Biochemist: The target is the plasmid stabilization system protein ParE, from the Chryseobacterium group.

Target sequence: MIRVEITEEAQQDIDNIEEFLLQNWNERVLLNFYDKLENAITILESGKVFFEKYEDTKYRKFLLTKHNTMICDLRADVLYVLRIINNFQNPDDNYESISK

Starting nanobody: QVQLVESGGGLVQAGGSLRLSCAASRRASRALGIAWFRQAPGKEREFVAKISWSGSTITYGDSVKGRFTISRDNAEYLVYLQMDSLKPEDTAVYYCAADWSTFSSTAPEDFDYWGQGTQVTVSS

Structure prediction before any mutation:
Amino acid sequence: MIRVEITEEAQQDIDNIEEFLLQNWNERVLLNFYDKLENAITILESGKVFFEKYEDTKYRKFLLTKHNTMICDLRADVLYVLRIINNFQNPDDNYESISK
Amino acid sequence: QVQLVESGGGLVQAGGSLRLSCAASRRASRALGIAWFRQAPGKEREFVAKISWSGSTITYGDSVKGRFTISRDNAEYLVYLQMDSLKPEDTAVYYCAADWSTFSSTAPEDFDYWGQGTQVTVSS
């Protein structure tokens, strides 16, 4: 079992996604997002997941939904979720936000 | 702001029932998990129950499993603890707490936001 921690920045990403989904869609779409997020965290905690590298960085990625990917960093047996990014954004902009 | 306010505590006979409510501010209600803890005098805080935002992941402490039920109403920003078959050893201050960062942890140190608590007293 691996401890997973959601950073403050990733928490803000979740808040932004919620506001977007409620504003542009509905509560059922938001519920589905949270179901997928909660399931993803459970899978990550199991330690059974093979991670892909995020671009040419040390960070790892995990596809959350068609539209969002979790960017993670494993440090001393704790997996940090650093950001939750939009799959169609410019990777350079996403990399800069997680490197800060 | 993150706020949690417990209510519904009181005095009840052994074998009775009580329902606690945790009113969460809009921001607190977005936590990945909201939990109940309890603390009897002279004892450490004990995990009681935790419910995820969607309501699909629920965890109970061993001492309350089968007797207590946690549930939530996201439209009203409420989390409930239905306590049935109460025993004198359930006497404690009950706290509502929010976990934004760990999801599965039940350790008190992983919860950054706490209510002020509501007293439950179970008489024999």

Structural biologist: Every structure and binding outcome here is a computational prediction, not a measurement.

Biochemist: Numbering sequentially along each chain, the first mutant takes the nanobody's Ser105 to Tyr, in CDR3. The serine has no steady target contact. Is binding weaker or stronger?

Structural biologist: Weaker, by prediction. The tyrosine only grazes the target's Met1, Ile2, Arg3 and Glu45, and the pose shifts. Binder Thr102 gains a hydrogen bond to target Glu45, but Ser101 loses its backbone bond to target Ile6, probably a poor trade.

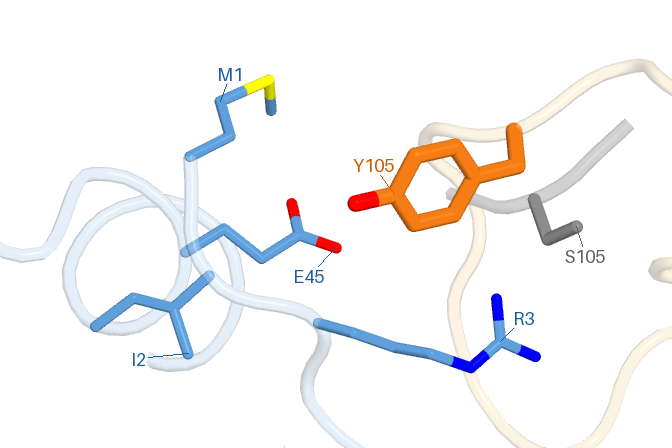
Ser105 to Tyr near Met1, Ile2, Arg3 and Glu45, with the old side chain gray, the new one orange and target residues blue. Throughout, dashed lines are the polar contacts of just the one model drawn; the text goes by what most predictions agree on, which may be fewer bonds.

Biochemist: In CDR2, Ser52 and Trp53 both hydrogen-bond to target Glu38, and the tryptophan packs against Leu30, Leu31 and Tyr34. Is Ser52 to Asp with Trp53 to Arg favourable?

Structural biologist: Strongly unfavourable in the prediction, with no reliable docking. Aspartate may repel Glu38, though the two edits cannot be separated.

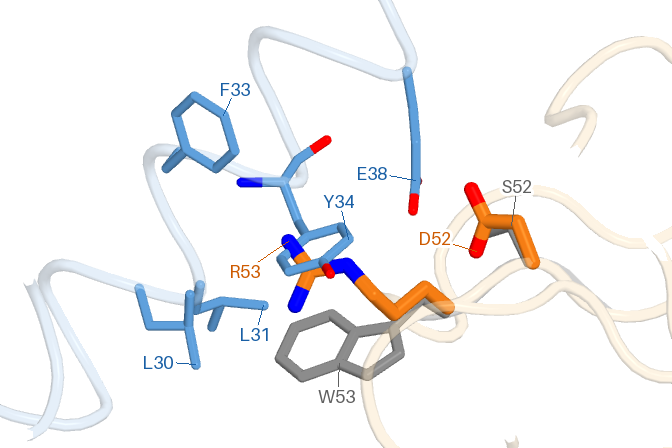
Ser52 to Asp and Trp53 to Arg, overlaid on the lead's pose near target Leu30, Leu31, Tyr34 and Glu38.

Biochemist: Thr102 only brushes the target's Arg3, Val4, Glu5 and Glu45. Where does Thr102 to Ser stand against the current lead, our starting design?

Structural biologist: Far behind, as modelled, without a dependable pose. Such light contacts don't explain that; perhaps threonine's branching helps shape CDR3.

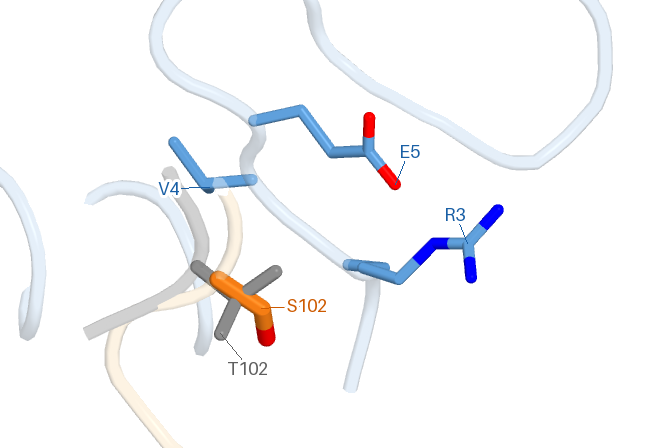
Thr102 to Ser beside target Arg3, Val4 and Glu5.

Biochemist: Ser101 bonds to the backbone of target Ile6, and Asp110 forms a salt bridge with target Arg3. Does Ser101 to Asp with Asp110 to Lys loosen the hold?

Structural biologist: Yes, the predicted hold is greatly reduced, and placement becomes uncertain. Either edit could bring like charges together: lysine with Arg3, or aspartate with target Glu5.

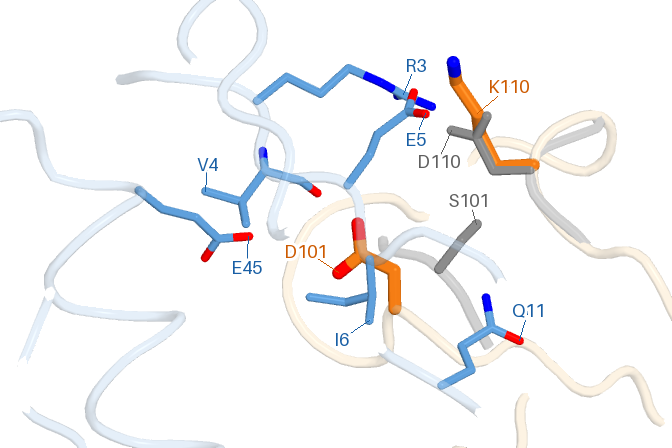
Ser101 to Asp and Asp110 to Lys, overlaid on the lead's pose near target Arg3, Glu5 and Ile6.

Biochemist: Arg30, in CDR1, makes salt bridges with target Asp15 and Glu18. How does Arg30 to Tyr, again with Asp110 to Lys, compare in affinity?

Structural biologist: It is expected to fall far short, and no convincing complex emerges. Both edits remove a charge that complements the target, so either could be responsible.

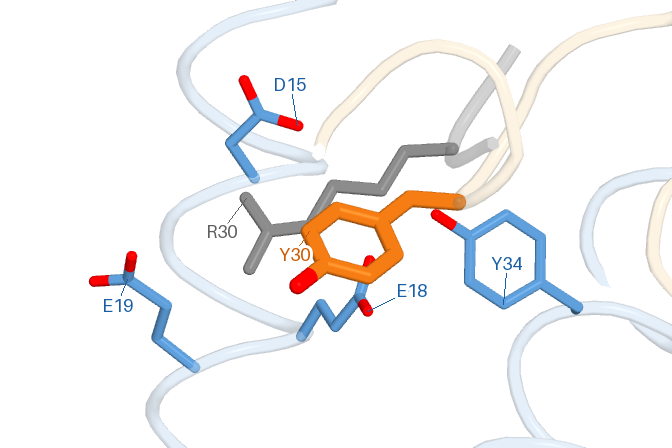
Arg30 to Tyr, overlaid on the lead's pose near target Asp15, Glu18, Glu19 and Tyr34.

Biochemist: Back at the residues facing target Ile6 and Arg3, is Ser101 to Asp with Asp110 to Glu weaker or stronger?

Structural biologist: Much weaker, most likely, with no trustworthy pose. Position 110 stays negative, which casts suspicion on Asp101, although glutamate's extra length could also matter.

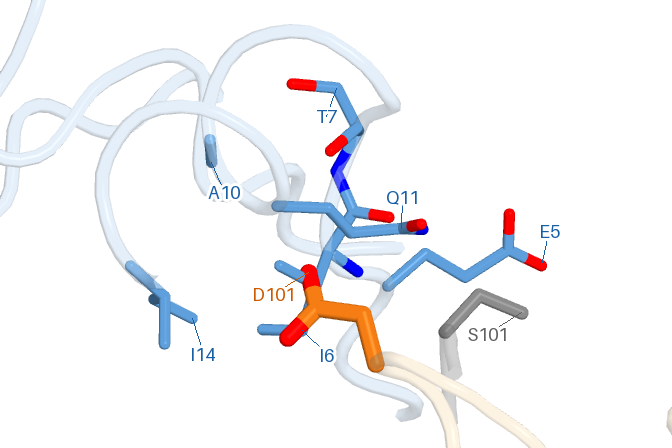
Ser101 to Asp, overlaid on the lead's pose near target Glu5, Ile6 and Gln11.

Biochemist: Arg26 has no stable contact, while Trp53 lies against the target's Leu30, Leu31 and Tyr34. Is Arg26 to Lys with Trp53 to Ser favourable for binding?

Structural biologist: It is computed to be very unfavourable, with the docking unresolved. I suspect serine is too small to cover that surface, but the lysine is not tested alone.

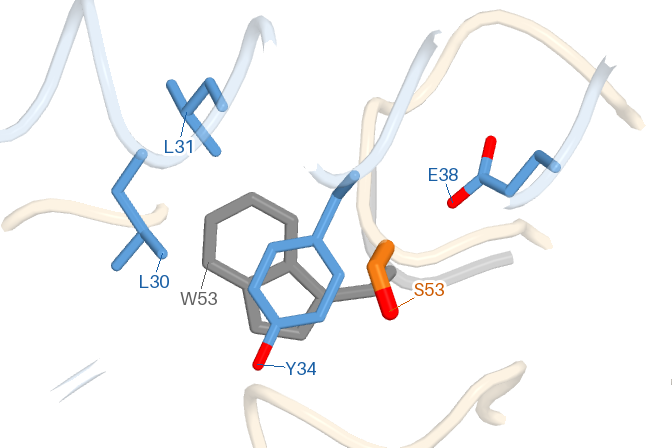
Trp53 to Ser near target Leu30, Leu31, Tyr34 and Glu38.

Biochemist: Leu32 lightly touches target Ile6, Leu37 and Ile41. Where does Leu32 to Phe stand?

Structural biologist: Behind the current lead, by prediction. The ring packs against the target's Ile6, Ile14 and Leu37, so the contacts don't account for the loss. It may be too bulky to sit comfortably.

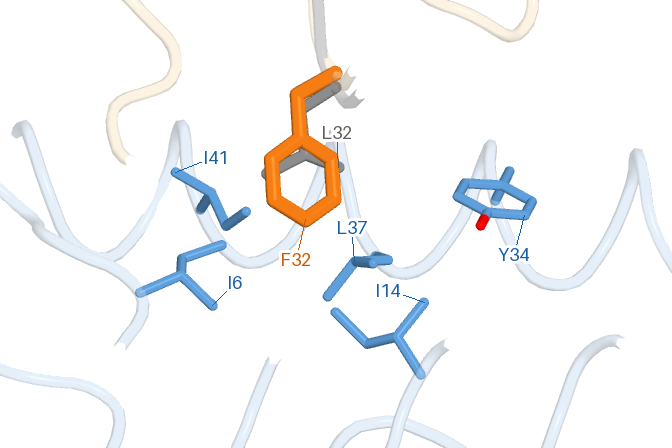
Leu32 to Phe among target Ile6, Ile14, Leu37 and Ile41.

Biochemist: Arg30 pairs with target Asp15 and Glu18, and Ser54 hydrogen-bonds to target Glu38 through backbone and side chain. Does Arg30 to Asn with Ser54 to His reduce the hold?

Structural biologist: Yes, sharply, in a prediction that cannot settle on a pose. Asparagine cannot make salt bridges, and histidine may crowd Glu38; either might suffice.

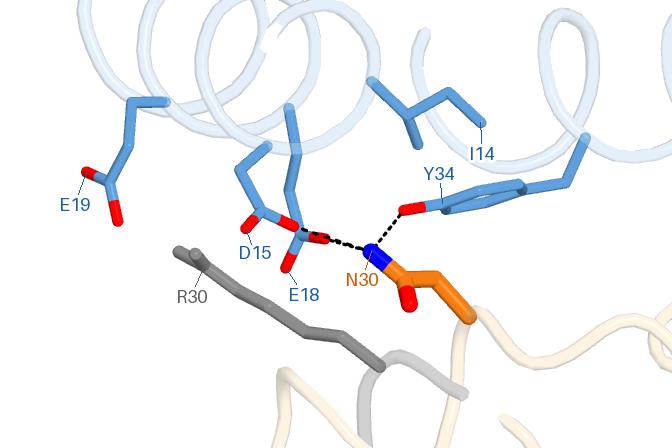
Arg30 to Asn near target Asp15, Glu18 and Glu19.

Biochemist: How does Ser101 to Arg, at the backbone contact with target Ile6, compare in affinity?

Structural biologist: It is predicted to outperform the current lead, and replaces it. The backbone bond survives, while the arginine comes close to the target's positive Arg3. That hardly explains a gain, but attraction to nearby Glu5 might, and would fit the poor showing of the Asp101 mutants.

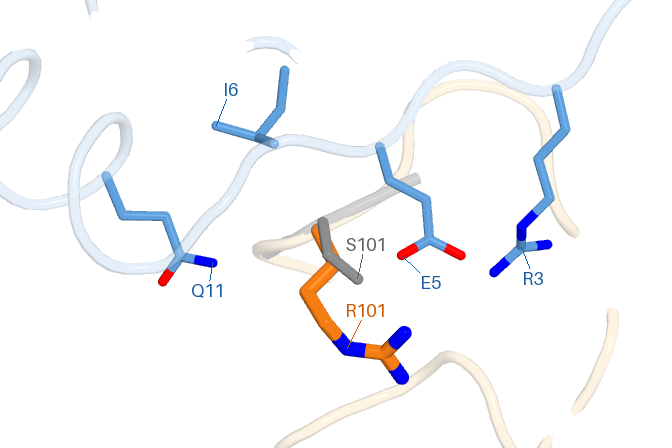
Ser101 to Arg beside target Arg3, Glu5, Ile6 and Gln11.

Biochemist: On that lead, take Ser54 to Leu, where the serine bonds twice to target Glu38. Weaker or stronger?

Structural biologist: Far weaker, as modelled. Leucine keeps the backbone bond and packs against the target's Tyr34, Asp35 and Glu38, but lacks the hydroxyl. Elsewhere, Phe103 gains contact with target Glu45 and Trp53 loses target Leu30. Extra packing apparently cannot replace that side-chain hydrogen bond.

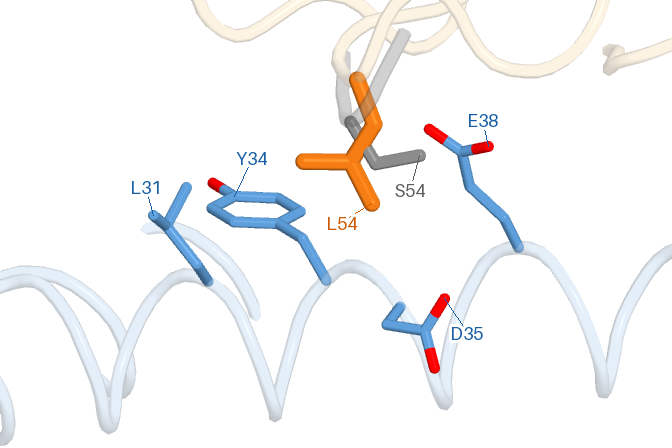
Ser54 to Leu near target Tyr34, Asp35 and Glu38.

Biochemist: In the current lead, Ser56 skims target Asp35 and Glu38, while Phe103 rests on target Glu38 and Ile41. Is Ser56 to Tyr with Phe103 to Ile favourable?

Structural biologist: Favourable, by prediction, so both edits carry forward. Isoleucine keeps the same partners, and tyrosine only grazes Glu38. Arg30 now packs against target Tyr34, and Arg101 eases away from target Arg3. Trp53 exchanges target Leu30 for Asp35 and loses its backbone bond to Glu38. This resettling may help, but neither edit can take sole credit.

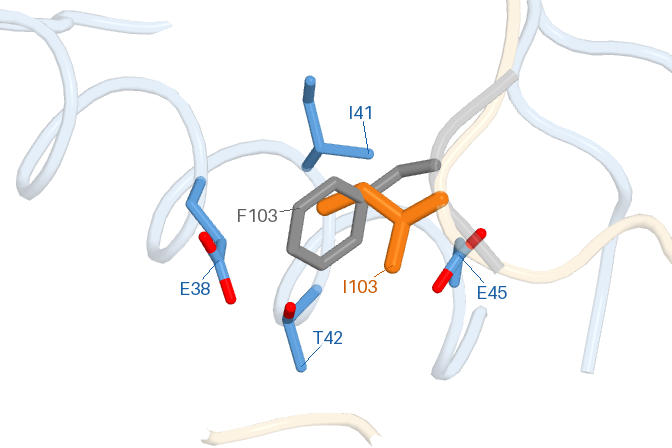
Phe103 to Ile near target Glu38, Ile41, Thr42 and Glu45.

Biochemist: Ser54 still bonds to target Glu38, and Asp110 to target Arg3. Where does Ser54 to His with Asp110 to Trp stand?

Structural biologist: Far behind in the prediction, with no credible pose. Two small polar partners give way to rings, and either loss could be decisive.

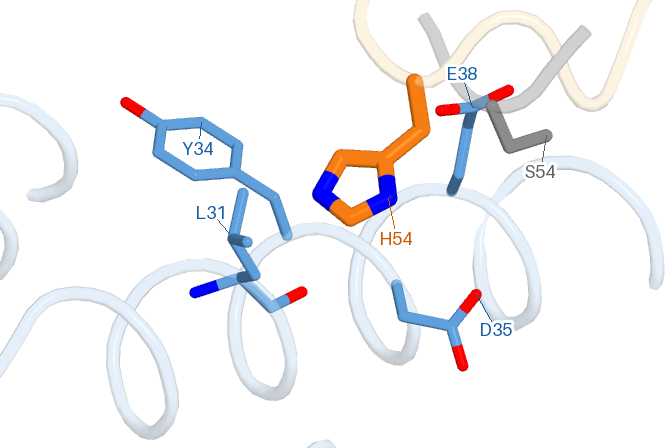
Ser54 to His near target Tyr34, Asp35 and Glu38.

Biochemist: Arg101 now lies against target Glu5 and bonds to Ile6, while Ile103 contacts target Glu38 and Ile41. Does Arg101 to Gly with Ile103 to Phe reduce the hold?

Structural biologist: Yes, the computed hold drops steeply, and the docking is uncertain. Earlier leads tolerate Phe103, so glycine is the likelier cause: it gives up the Glu5 contact and may make the loop too flexible.

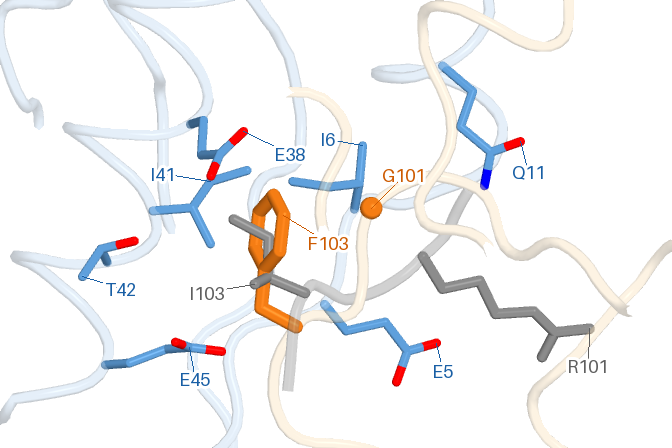
Arg101 to Gly and Ile103 to Phe, overlaid on the lead's pose near target Glu5, Ile6, Glu38 and Ile41.

Biochemist: Trp53 packs against the target's Leu31, Tyr34 and Asp35, and Thr57 just reaches its Glu38 and Thr42. How does Trp53 to Arg with Thr57 to Arg compare?

Structural biologist: Its predicted affinity beats the current lead's, so it takes over. Arg53 forms a salt bridge with target Glu18, packs against Tyr34 and restores the backbone bond to Glu38. Arg57 pairs with target Asp35 and Glu38 and touches Asn39, while Arg30 gains a bridge to target Glu19. Positive charge plausibly suits this acidic surface, though the edits share the credit. Arg53's earlier setback may therefore reflect its partner, Asp52.

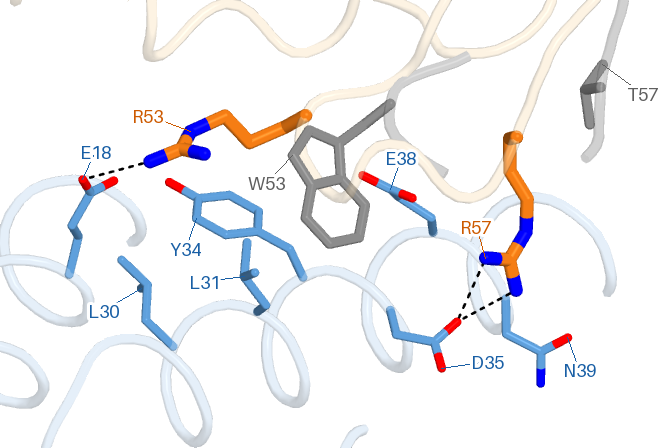
Trp53 to Arg and Thr57 to Arg near target Glu18, Tyr34, Asp35, Glu38 and Asn39.

Biochemist: Ser54 bonds to target Glu38 and touches Tyr34, and Ser104 hydrogen-bonds to target Glu45. Is Ser54 to Leu with Ser104 to Arg weaker or stronger?

Structural biologist: Much weaker, most likely, with no reliable placement. Leu54 already fares badly alone, so this says little about Arg104.

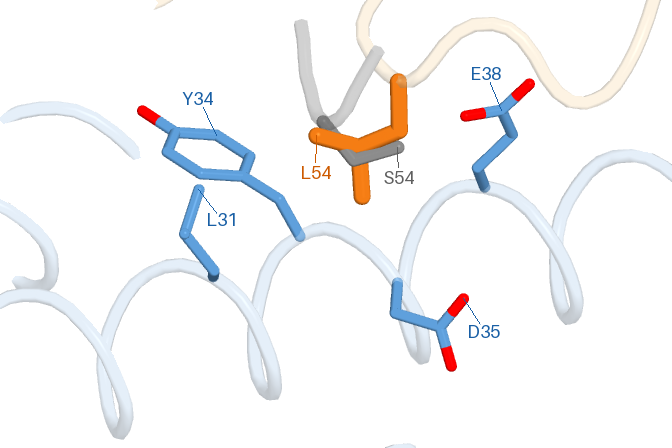
Ser54 to Leu near target Leu31, Tyr34, Asp35 and Glu38.

Biochemist: Which design is best overall?

Structural biologist: The one with Trp53 to Arg, Ser56 to Tyr, Thr57 to Arg, Ser101 to Arg and Phe103 to Ile. It is predicted to bind far better than the start, with a confidently modelled interface.

Final sequence: QVQLVESGGGLVQAGGSLRLSCAASRRASRALGIAWFRQAPGKEREFVAKISRSGYRITYGDSVKGRFTISRDNAEYLVYLQMDSLKPEDTAVYYCAADWRTISSTAPEDFDYWGQGTQVTVSS

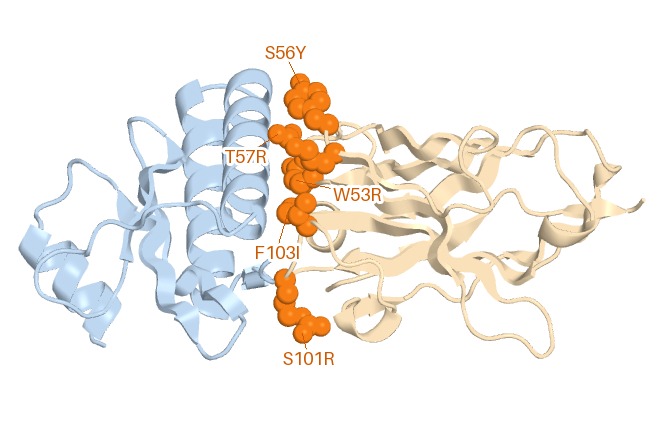
The whole final complex, with the target pale blue, the binder pale orange and the changed side chains as orange spheres.

Biochemist: What does this target want from a binder?

Structural biologist: The predictions favour positive side chains facing its acidic residues. In the final model, binder Arg26, Arg30 and Arg53 cover target Glu18 and Glu19 between them, Arg57 pairs with Asp35 and Glu38, and Arg101 with Glu5. The target's Arg3 takes the opposite charge, from binder Asp110.

They also favour small hydroxyl residues at binder positions 52 and 54 for target Glu38, and at 104 for Glu45. Binder Leu32 and Ile103 supply compact hydrophobic packing against target Ile6 and Ile41, and the backbone bond from position 101 to Ile6 looks worth preserving, as does Thr102.

They argue against bulk at binder positions 32, 54 and 105. More tentatively, since the evidence comes from paired edits, they discourage acids at 52 or 101, glycine at 101, serine at 53, and replacing Arg30 or Asp110.